# Designing a minibinder against a Sphingobacterium LuxR-family protein

The binder covered a largely helical surface of this LuxR-family regulatory protein, where leucine, valine and phenylalanine side chains lay among charged neighbours.

Target sequence: MDKDIFKLLIDDPDEGMKQIEVLFGKKIIKRVSQFIKDNEFLKDVIQNVYLDIFLCREKIVTNNNPLGYILKMARNHAIKALKKEHIGSKAPLKELKYHTAENEADKSLMLNEALEQVLLKAEELTERERNLMHCIVKEGLNNREIEEKLGLTAQDVRNVKYIAFKKLRHHFDVLSKD

Starting binder, 73 residues in three helices: DDDEDDEDGLEIIYALALIESLKKGYKPEDLEDMWLEKYKEIAKKNGFPPDIKKARKIVKEAIKKVEKEKKKQ

The two are predicted to dock like this:
Amino acid sequence: MDKDIFKLLIDDPDEGMKQIEVLFGKKIIKRVSQFIKDNEFLKDVIQNVYLDIFLCREKIVTNNNPLGYILKMARNHAIKALKKEHIGSKAPLKELKYHTAENEADKSLMLNEALEQVLLKAEELTERERNLMHCIVKEGLNNREIEEKLGLTAQDVRNVKYIAFKKLRHHFDVLSKD
Amino acid sequence: DDDEDDEDGLEIIYALALIESLKKGYKPEDLEDMWLEKYKEIAKKNGFPPDIKKARKIVKEAIKKVEKEKKKQ
């Protein structure tokens, strides 16, 4: 991320907060909206996130990944808000199990890069098969959406998918063999 | 017959991606939960229930394959 924008939180906090909203506001909203679906509740949680960004700006600027820190704050605020709404109803902490971490955005980028490498290194895949796999794992498309995007019939999507997965299964199976 | 073949591949793709990350030196405990969450997300988008038990088994196999490769070096 651009560390110049985060230094602005210290040097000119009002402008720094404005730039955070301009550049990362959609990402912050998206992160909170994974947990909060009610629009008015979402707005309240978002306001609390921005307040916390301001209050913790020194920690954010010194963090190795300031955006990841902010997105972690957003998730934590959303989870706390959900618990406040449902306090005493149940304890679904397992579904909210957490990495201790540091930087969810960086881990997501690592996974995406690894997926690219898998598809690139799978030389046995045809271009058609590779494109279909990208639709599934990068874009999250279902079979109907794949039909529309790639111009394939439902049967073609099933056949190409079956062949691609079989090739990848073989690749996985032979890994670490002689 | 066909159902087993159609549903197996998604776990394999993410297991291969985990192997790529492990080869770069990332620890399995840092990646396992992230991988599982991504697998569940994509499985739901594709309209089938995620098989968490099968996914954990494939992850264990992926880790073993990387450990075996490192010992051969």

All structures and binding effects here came from computer prediction, not laboratory measurement. Each trial mutated the template, meaning the best design so far, and was compared with it. Mutated residues are always the binder's, and the partners they touch are the target's.

## Trial 1

Ala17His, Glu20Ile and Lys65Asn altered two helices. Ala17 had rested against Ala114 and Leu115, Glu20 had formed a salt bridge with Lys121, and Lys65 had hydrogen-bonded to the backbone around Phe172.

In two words, the prediction was much worse, and the template stayed. No reliable placement of the binder emerged, so crowding by histidine and lost polar bonds were only possible explanations.

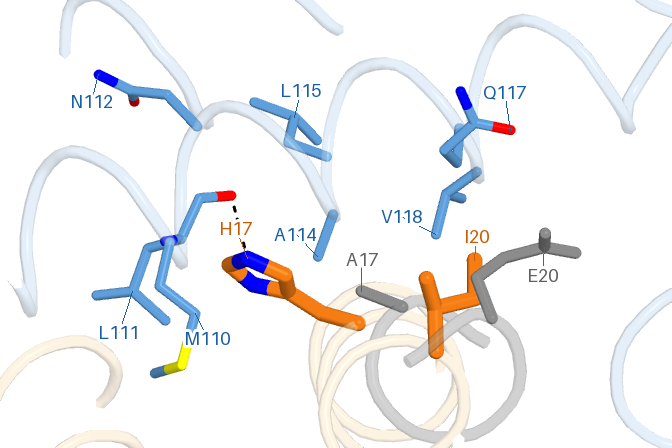
Ala17His and Glu20Ile near target Ala114, Leu115 and Gln117, with old side chains gray, new ones orange and target residues blue. These views use one predicted model apiece and draw its polar contacts as dashes; the description keeps to bonds found in a majority of the models.

## Trial 2

Gly9Asn, Tyr14Leu, Asp33Arg and Glu69Leu came together. Gly9 had grazed Phe165, Tyr14 had leaned on Leu111 and Leu115, Asp33 had no lasting partner, and Glu69 had brushed Ser176.

The predicted effect was weaker binding, and the set was dropped. The binder's position was again uncertain, leaving no contacts to explain the decline.

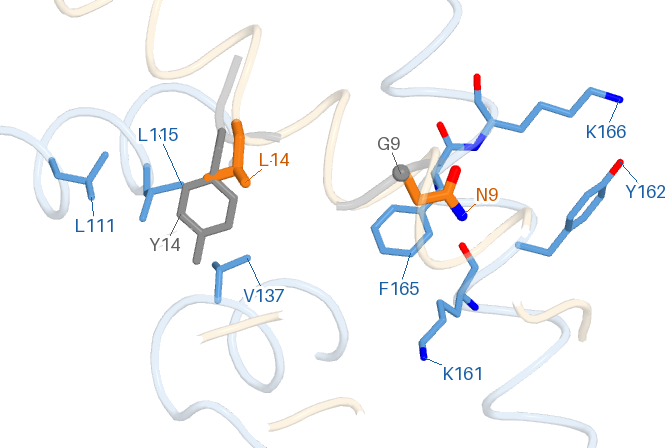
Tyr14Leu and Gly9Asn, overlaid on the earlier pose, near target Leu111, Leu115 and Phe165.

## Trial 3

Ala17Met lengthened the first-helix residue facing Ala114 and Leu115. Asn46Gln extended a second-helix residue that had only skimmed Ile136, Leu141 and Asn142.

Predicted affinity improved, making this the template. Met17 additionally reached Leu111, Val118 and Val137, while Gln46 hydrogen-bonded to Lys161 and the Leu141 backbone. Flexible methionine plausibly filled hydrophobic space that alanine had left empty, though glutamine's bonds could equally have helped.

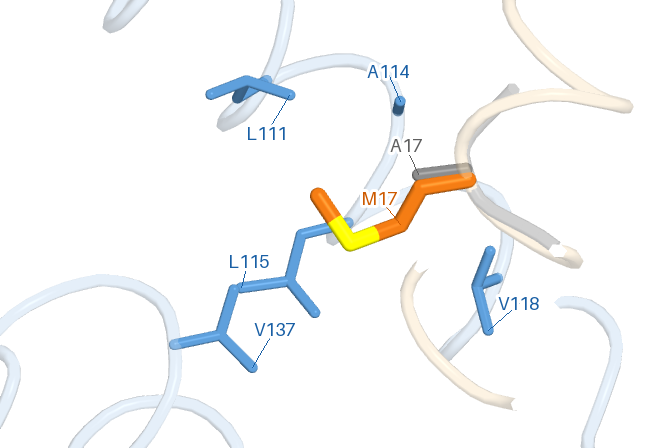
Ala17Met among target Leu111, Val118 and Val137, with the old binder overlaid on the new pose.

## Trial 4

Leu16Tyr changed a residue nestled among Val118, Leu168, His171 and Phe172. With it came Tyr26Phe, beside Met110, and Glu37Lys, at a position just reaching Lys84.

Put briefly, the forecast was far worse, and nothing was kept. The binder moved, and Tyr16 gained backbone hydrogen bonds but lost Leu168 and His171. Phe26 retained Met110, while Lys37 approached Lys107. Both a poor aromatic fit and charge repulsion were plausible causes.

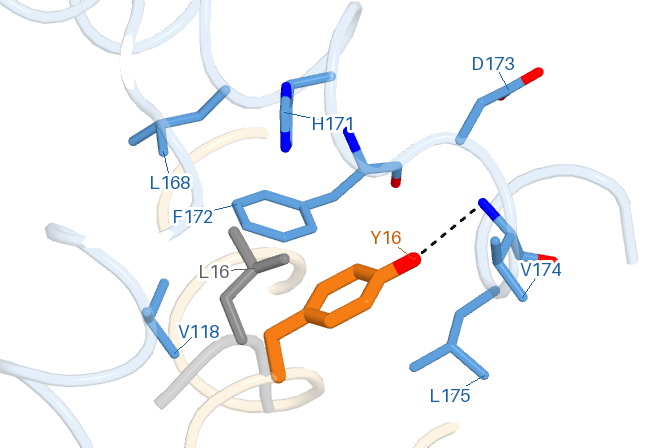
Leu16Tyr with target Val118, Leu168, His171 and Phe172.

## Trial 5

Lys40Gly removed a salt bridge to Asp44. Lys65Asp shortened a third-helix residue that had touched Phe172 and Ser176 and bonded to the Phe172 backbone.

Binding was expected to weaken, so the template stood. In a changed pose, Gly40 had no partner and Asp65 merely grazed Ser176. Aspartate was probably too short and polar to cover Phe172, and glycine may also have loosened the second helix.

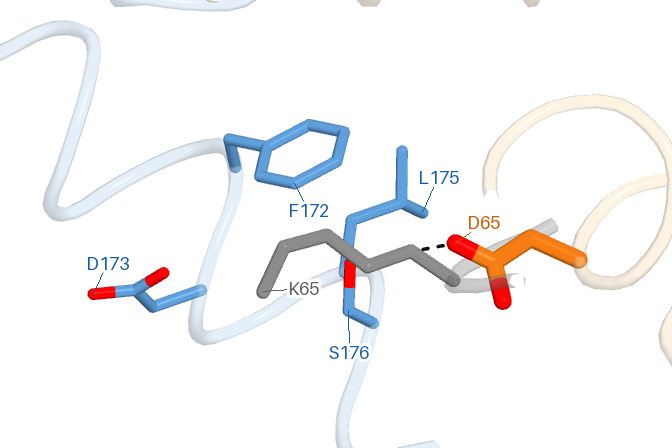
Lys65Asp near target Phe172 and Ser176.

## Trial 6

Ile19Met replaced a residue lying against Phe172, and Glu37Asp shortened one at the edge of Lys84.

Computed affinity showed no real departure from the template, which was retained. Met19 added Leu175, while Asp37 lost its faint contact. Both swaps preserved the side chain's character, which perhaps explained the tolerance.

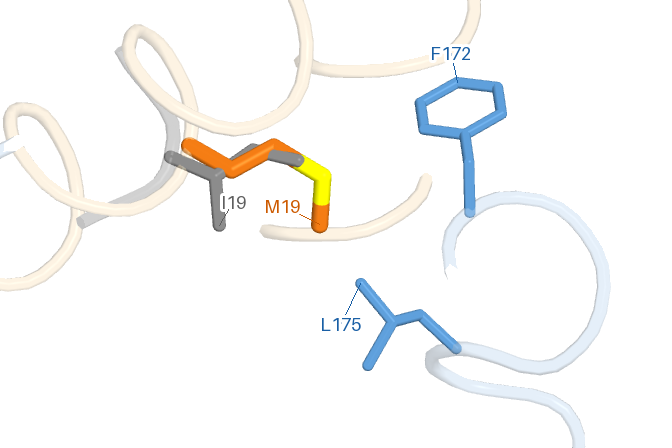
Ile19Met beside target Phe172 and Leu175.

## Trial 7

This trial combined Trp35Ile, Lys45Arg, Phe48Trp and Lys72Arg. Trp35 and Phe48 had lacked steady partners, Lys45 had touched Gly140, and Lys72 had bonded to the Asp178 backbone.

In a word, the prediction was better, and all four entered the template. Their own contacts explained little, being faint or absent. However, the binder resettled with its Ile58 and Ala62 against target Phe172, so the benefit may have been indirect.

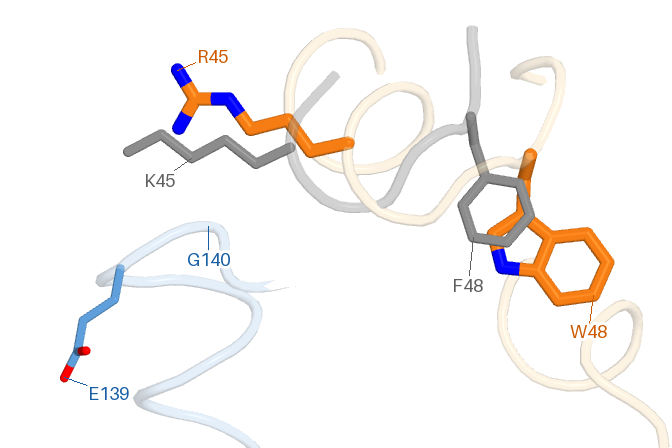
Lys45Arg and Phe48Trp, shown with target Glu139 and Gly140.

## Trial 8

Leu16Ala shrank the residue between Val118, Leu168, His171 and Phe172, alongside Glu29Asp, Met34Arg and Arg45Lys. Glu29 had been unpartnered, Met34 had touched Lys107 and Met110, and Arg45 had skimmed Gly140 and Asn142.

The predicted effect was much weaker binding, and the set was discarded. The binder repositioned, Ala16 lost Leu168 and His171, and Arg34 lost Met110. Alanine probably left a hydrophobic cavity, although the other mutations could have contributed.

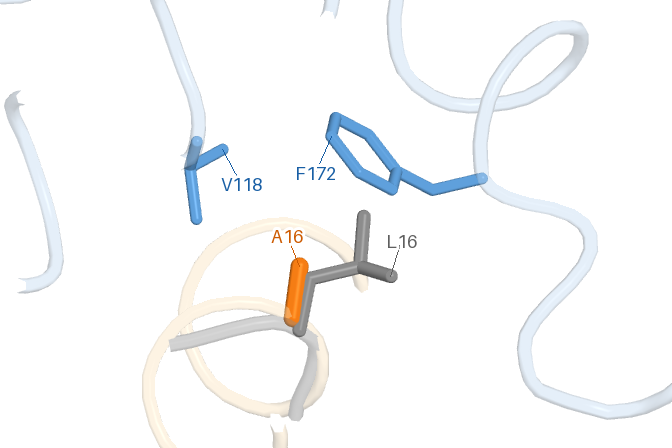
Leu16Ala near target Val118 and Phe172, with the old binder overlaid on the new pose.

## Trial 9

Asp1Glu changed the binder's unengaged first residue, and Glu69Phe removed a hydrogen bond to Ser176.

Modelled affinity stayed about level, and neither was adopted. Neither new side chain found a partner, and the binder's Lys65 lost Leu175 as the pose adjusted. These peripheral contacts were apparently dispensable.

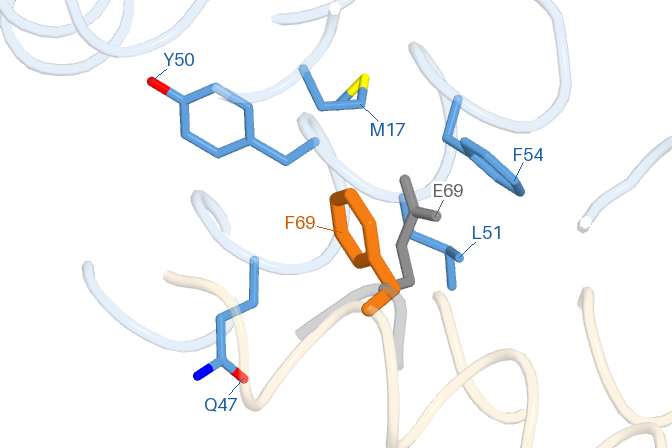
Glu69Phe, with the old binder overlaid on the new pose and target Gln47, Tyr50, Leu51 and Phe54 drawn.

## Trial 10

Ile13Val, Lys65Ile and Lys68Arg were tried together. Ile13 had touched Leu115, Met133, Val137 and Leu168. Lys65 had lain along Phe172, Leu175 and Ser176, making backbone bonds, and Lys68 had grazed Ser176.

The one-word forecast was better, giving a new template. After some movement, Val13 and the binder's Trp48 met Phe165. Ile65 kept lysine's packing partners, while Arg68 bonded to the Leu175 and Ser176 backbone. Plausibly, isoleucine covered the nonpolar surface while arginine took over the hydrogen bonding.

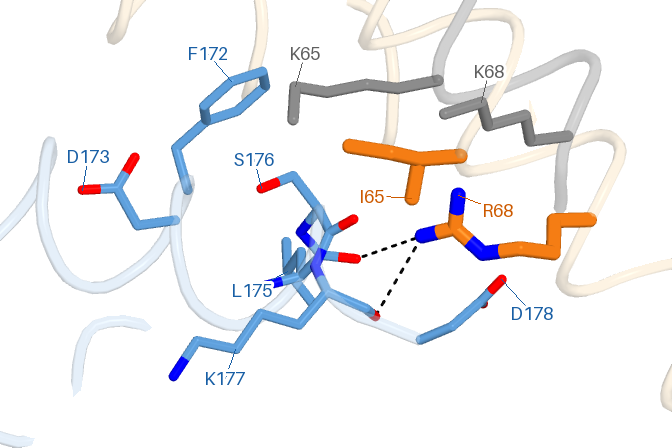
Lys65Ile and Lys68Arg near target Phe172, Leu175, Ser176 and Asp178.

## Trial 11

Ile12Ser and Ala15Gly trimmed residues touching Phe172, the former also touching Arg169. Lys38His changed a neighbour of Leu111.

Binding was predicted to strengthen, and all three were carried forward. Ser12 kept both partners, Gly15 drew back from Phe172, and His38 added Val137. The binder's Leu10 and Val13 reached Phe165 and Leu168, respectively, suggesting that smaller side chains let the first helix settle differently, though none was tested alone.

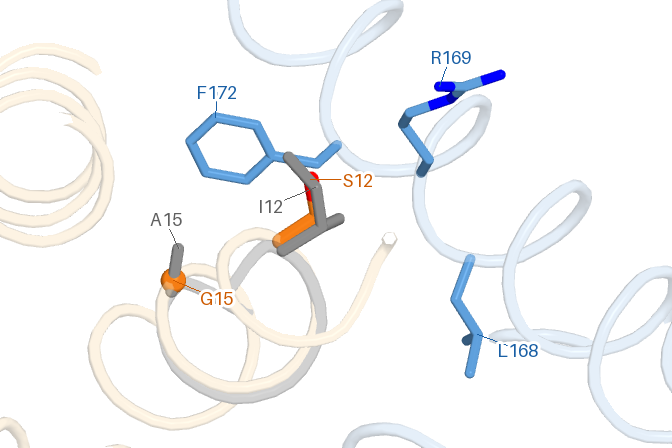
Ile12Ser and Ala15Gly near target Arg169 and Phe172, with the old binder overlaid on the new pose.

## Trial 12

Leu16Val shortened the residue reaching Val118, Leu168, His171 and Phe172. Lys60Met replaced one that had touched Phe54 and formed a salt bridge with Asp14.

Predicted affinity fell far below that of the template, which stayed. Met60 kept Phe54 without the bridge, and Val16 lost Leu168, as tyrosine and alanine had. That repetition suggested leucine's shape mattered, although every replacement had come with other mutations.

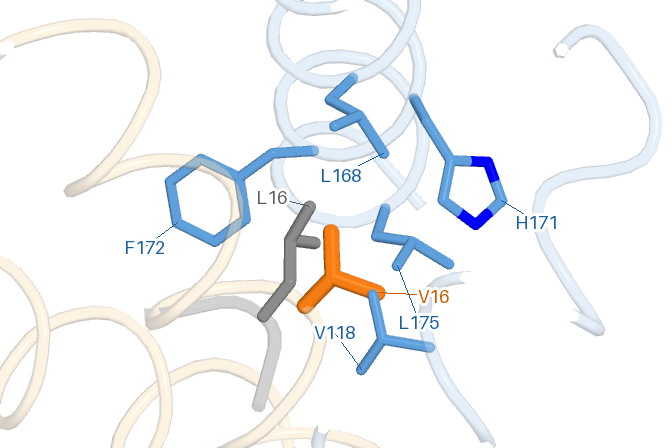
Leu16Val among target Val118, Leu168, His171 and Phe172.

## Trial 13

Pro28Leu altered a second-helix contact with Leu55, and Glu61Trp enlarged a third-helix residue touching Phe172 and Ser176.

In a word, the computed result was worse, and both were dropped. Leu28 had no steady partner, Trp61 kept only Phe172, and the binder's Leu16 lost Leu168. The added bulk may have disturbed neighbouring packing.

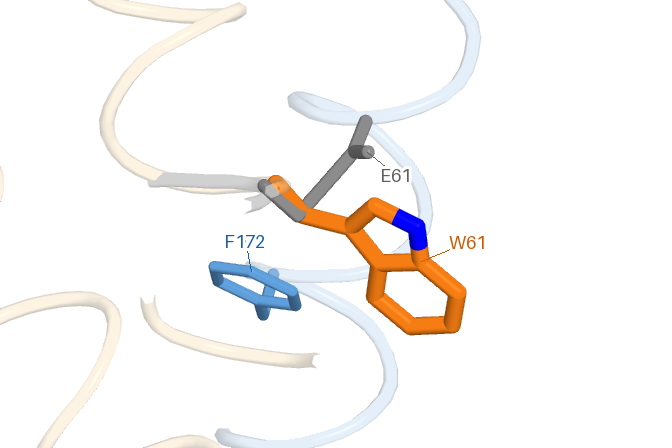
Glu61Trp beside target Phe172, with the old binder overlaid on the new pose.

## Trial 14

Leu10Met changed a contact with Phe165, and Lys60Tyr replaced the partner of Asp14 and Phe54.

The expected effect was weaker binding, leaving the template unchanged. Met10 only brushed Ile136 and Phe165, and Tyr60 engaged nothing steadily. These losses apparently outweighed new salt bridges from the binder's Asp5 and Asp8 to Arg169.

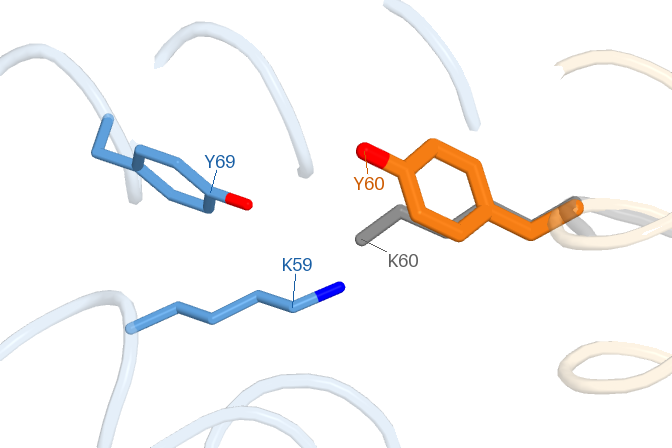
Lys60Tyr, with the old binder overlaid on the new pose and target Lys59 and Tyr69 drawn.

## Trial 15

Asp6Asn and Ile52Val changed residues without stable partners, while Leu31Ala shortened one resting on Met110.

Predicted affinity was essentially unchanged, so the template remained. Asn6 met Phe165, Val52 stayed unengaged, and Ala31 nearly lost Met110. The binder's Ser21 and Ile35 picked up Met110, perhaps compensating.

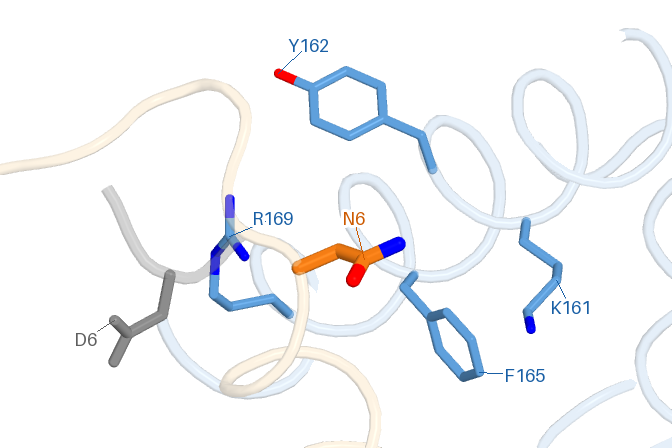
Asp6Asn near target Lys161 and Phe165, with the old binder overlaid on the new pose.

## Trial 16

Asp1Ser, Asp5Glu, Asp6Asn and Asp8Glu remodelled the binder's acidic N-terminus, where none of these aspartates had held a steady contact.

Summed up, the prediction was better, and this became the template. Glu5 lay along Tyr162 and Lys166 and formed a salt bridge with Arg169. Asn6 touched Lys161 and Phe165, Glu8 grazed Arg169, and Ser1 stayed free. Glutamate's extra reach plausibly helped, though the four shared the credit.

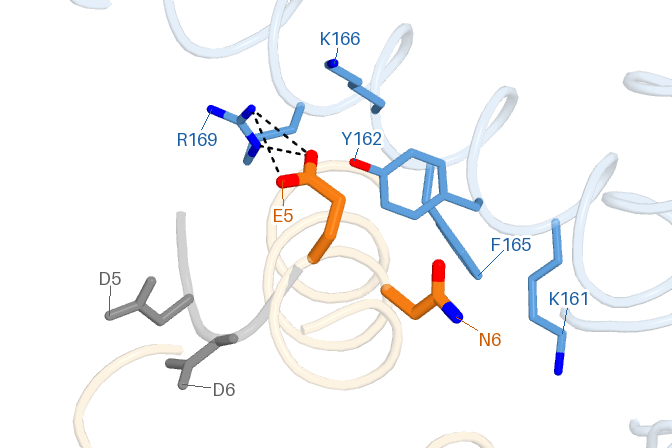
Asp5Glu and Asp6Asn near target Tyr162, Phe165 and Arg169, with the old binder overlaid on the new pose.

## Trial 17

Glu20Lys reversed the charge paired with Lys121. His38Phe changed a contact with Leu111 and Val137, and Arg68Leu removed bonds to the Leu175 and Asp178 backbone.

Binding was predicted to weaken, and none was kept. Lys20 faced the like-charged Lys121, Phe38 lost Val137, and Leu68 found no partner. Any of these could have been costly.

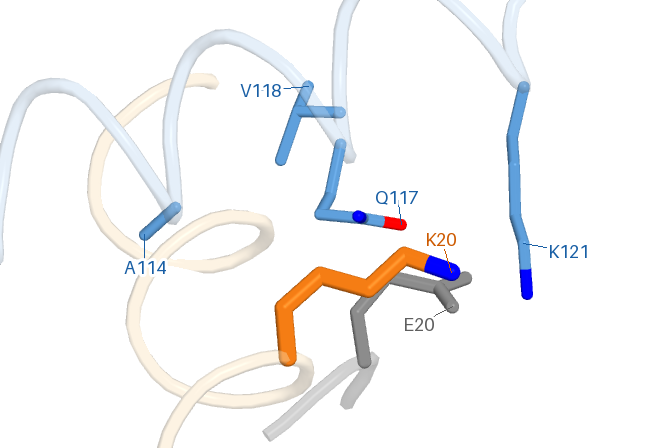
Glu20Lys near target Gln117 and Lys121.

## Trial 18

Gly9Asp, Met17Phe, Ser21Ala and Pro28Lys came together. Met17 had filled the patch spanning Leu111 to Val137. The others had made only glancing contacts: Gly9 with Phe165 and Arg169, Ser21 with Met110 and Ala114, and Pro28 with Leu55.

Computed affinity declined sharply, and the template stood. Although Asp9 met Arg169 and Lys28 bonded to the Leu55 backbone, Phe17 lost Leu111 and Ala114, and the binder's N-terminus left Tyr162. A rigid ring may have fitted poorly, or aspartate may have crowded the space glycine had left.

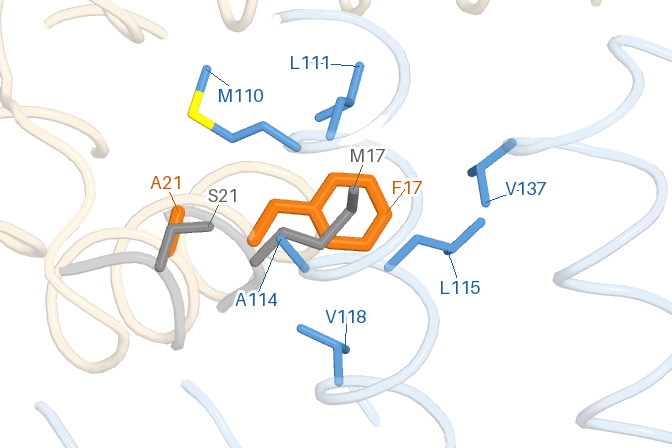
Met17Phe and Ser21Ala near target Leu111, Ala114, Leu115 and Val118.

## The best design and what the target favored

The best design came from trial 16 and also carried the mutations of trials 3, 7, 10 and 11. It was predicted to bind far better than the start, with a confidently modelled interface.

Final sequence: SDDEENEEGLESVYGLMLIESLKKGYKPEDLEDMILEHYKEIAKRQGWPPDIKKARKIVKEAIKIVEREKKRQ

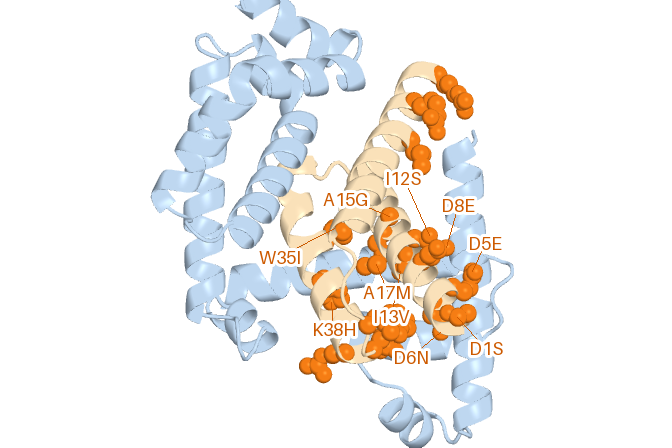
The final complex, with the target pale blue, the binder pale orange and side chains differing from the start as orange spheres.

The predictions favored a nonpolar core on the binder's first helix: leucine at 16 between target Val118, Leu168, His171 and Phe172, and flexible methionine at 17 across Leu111, Leu115 and Val137. Binder Leu10, Val13 and Trp48 covered target Phe165, Ile65 covered Phe172, and small residues were accommodated at binder positions 12 and 15.

Around that core, they favored long polar side chains: binder Glu5 for target Arg169, Glu20 for Lys121, Gln46 for Lys161 and the Leu141 backbone, and Arg68 for the backbone near Leu175.

Because mutations came in groups, the warnings remained inferences. The predictions argued against resizing binder Leu16, putting rings at 17 or short polar residues at 65, replacing Lys60 with an uncharged residue, and placing positive charge opposite target Lys107 or Lys121.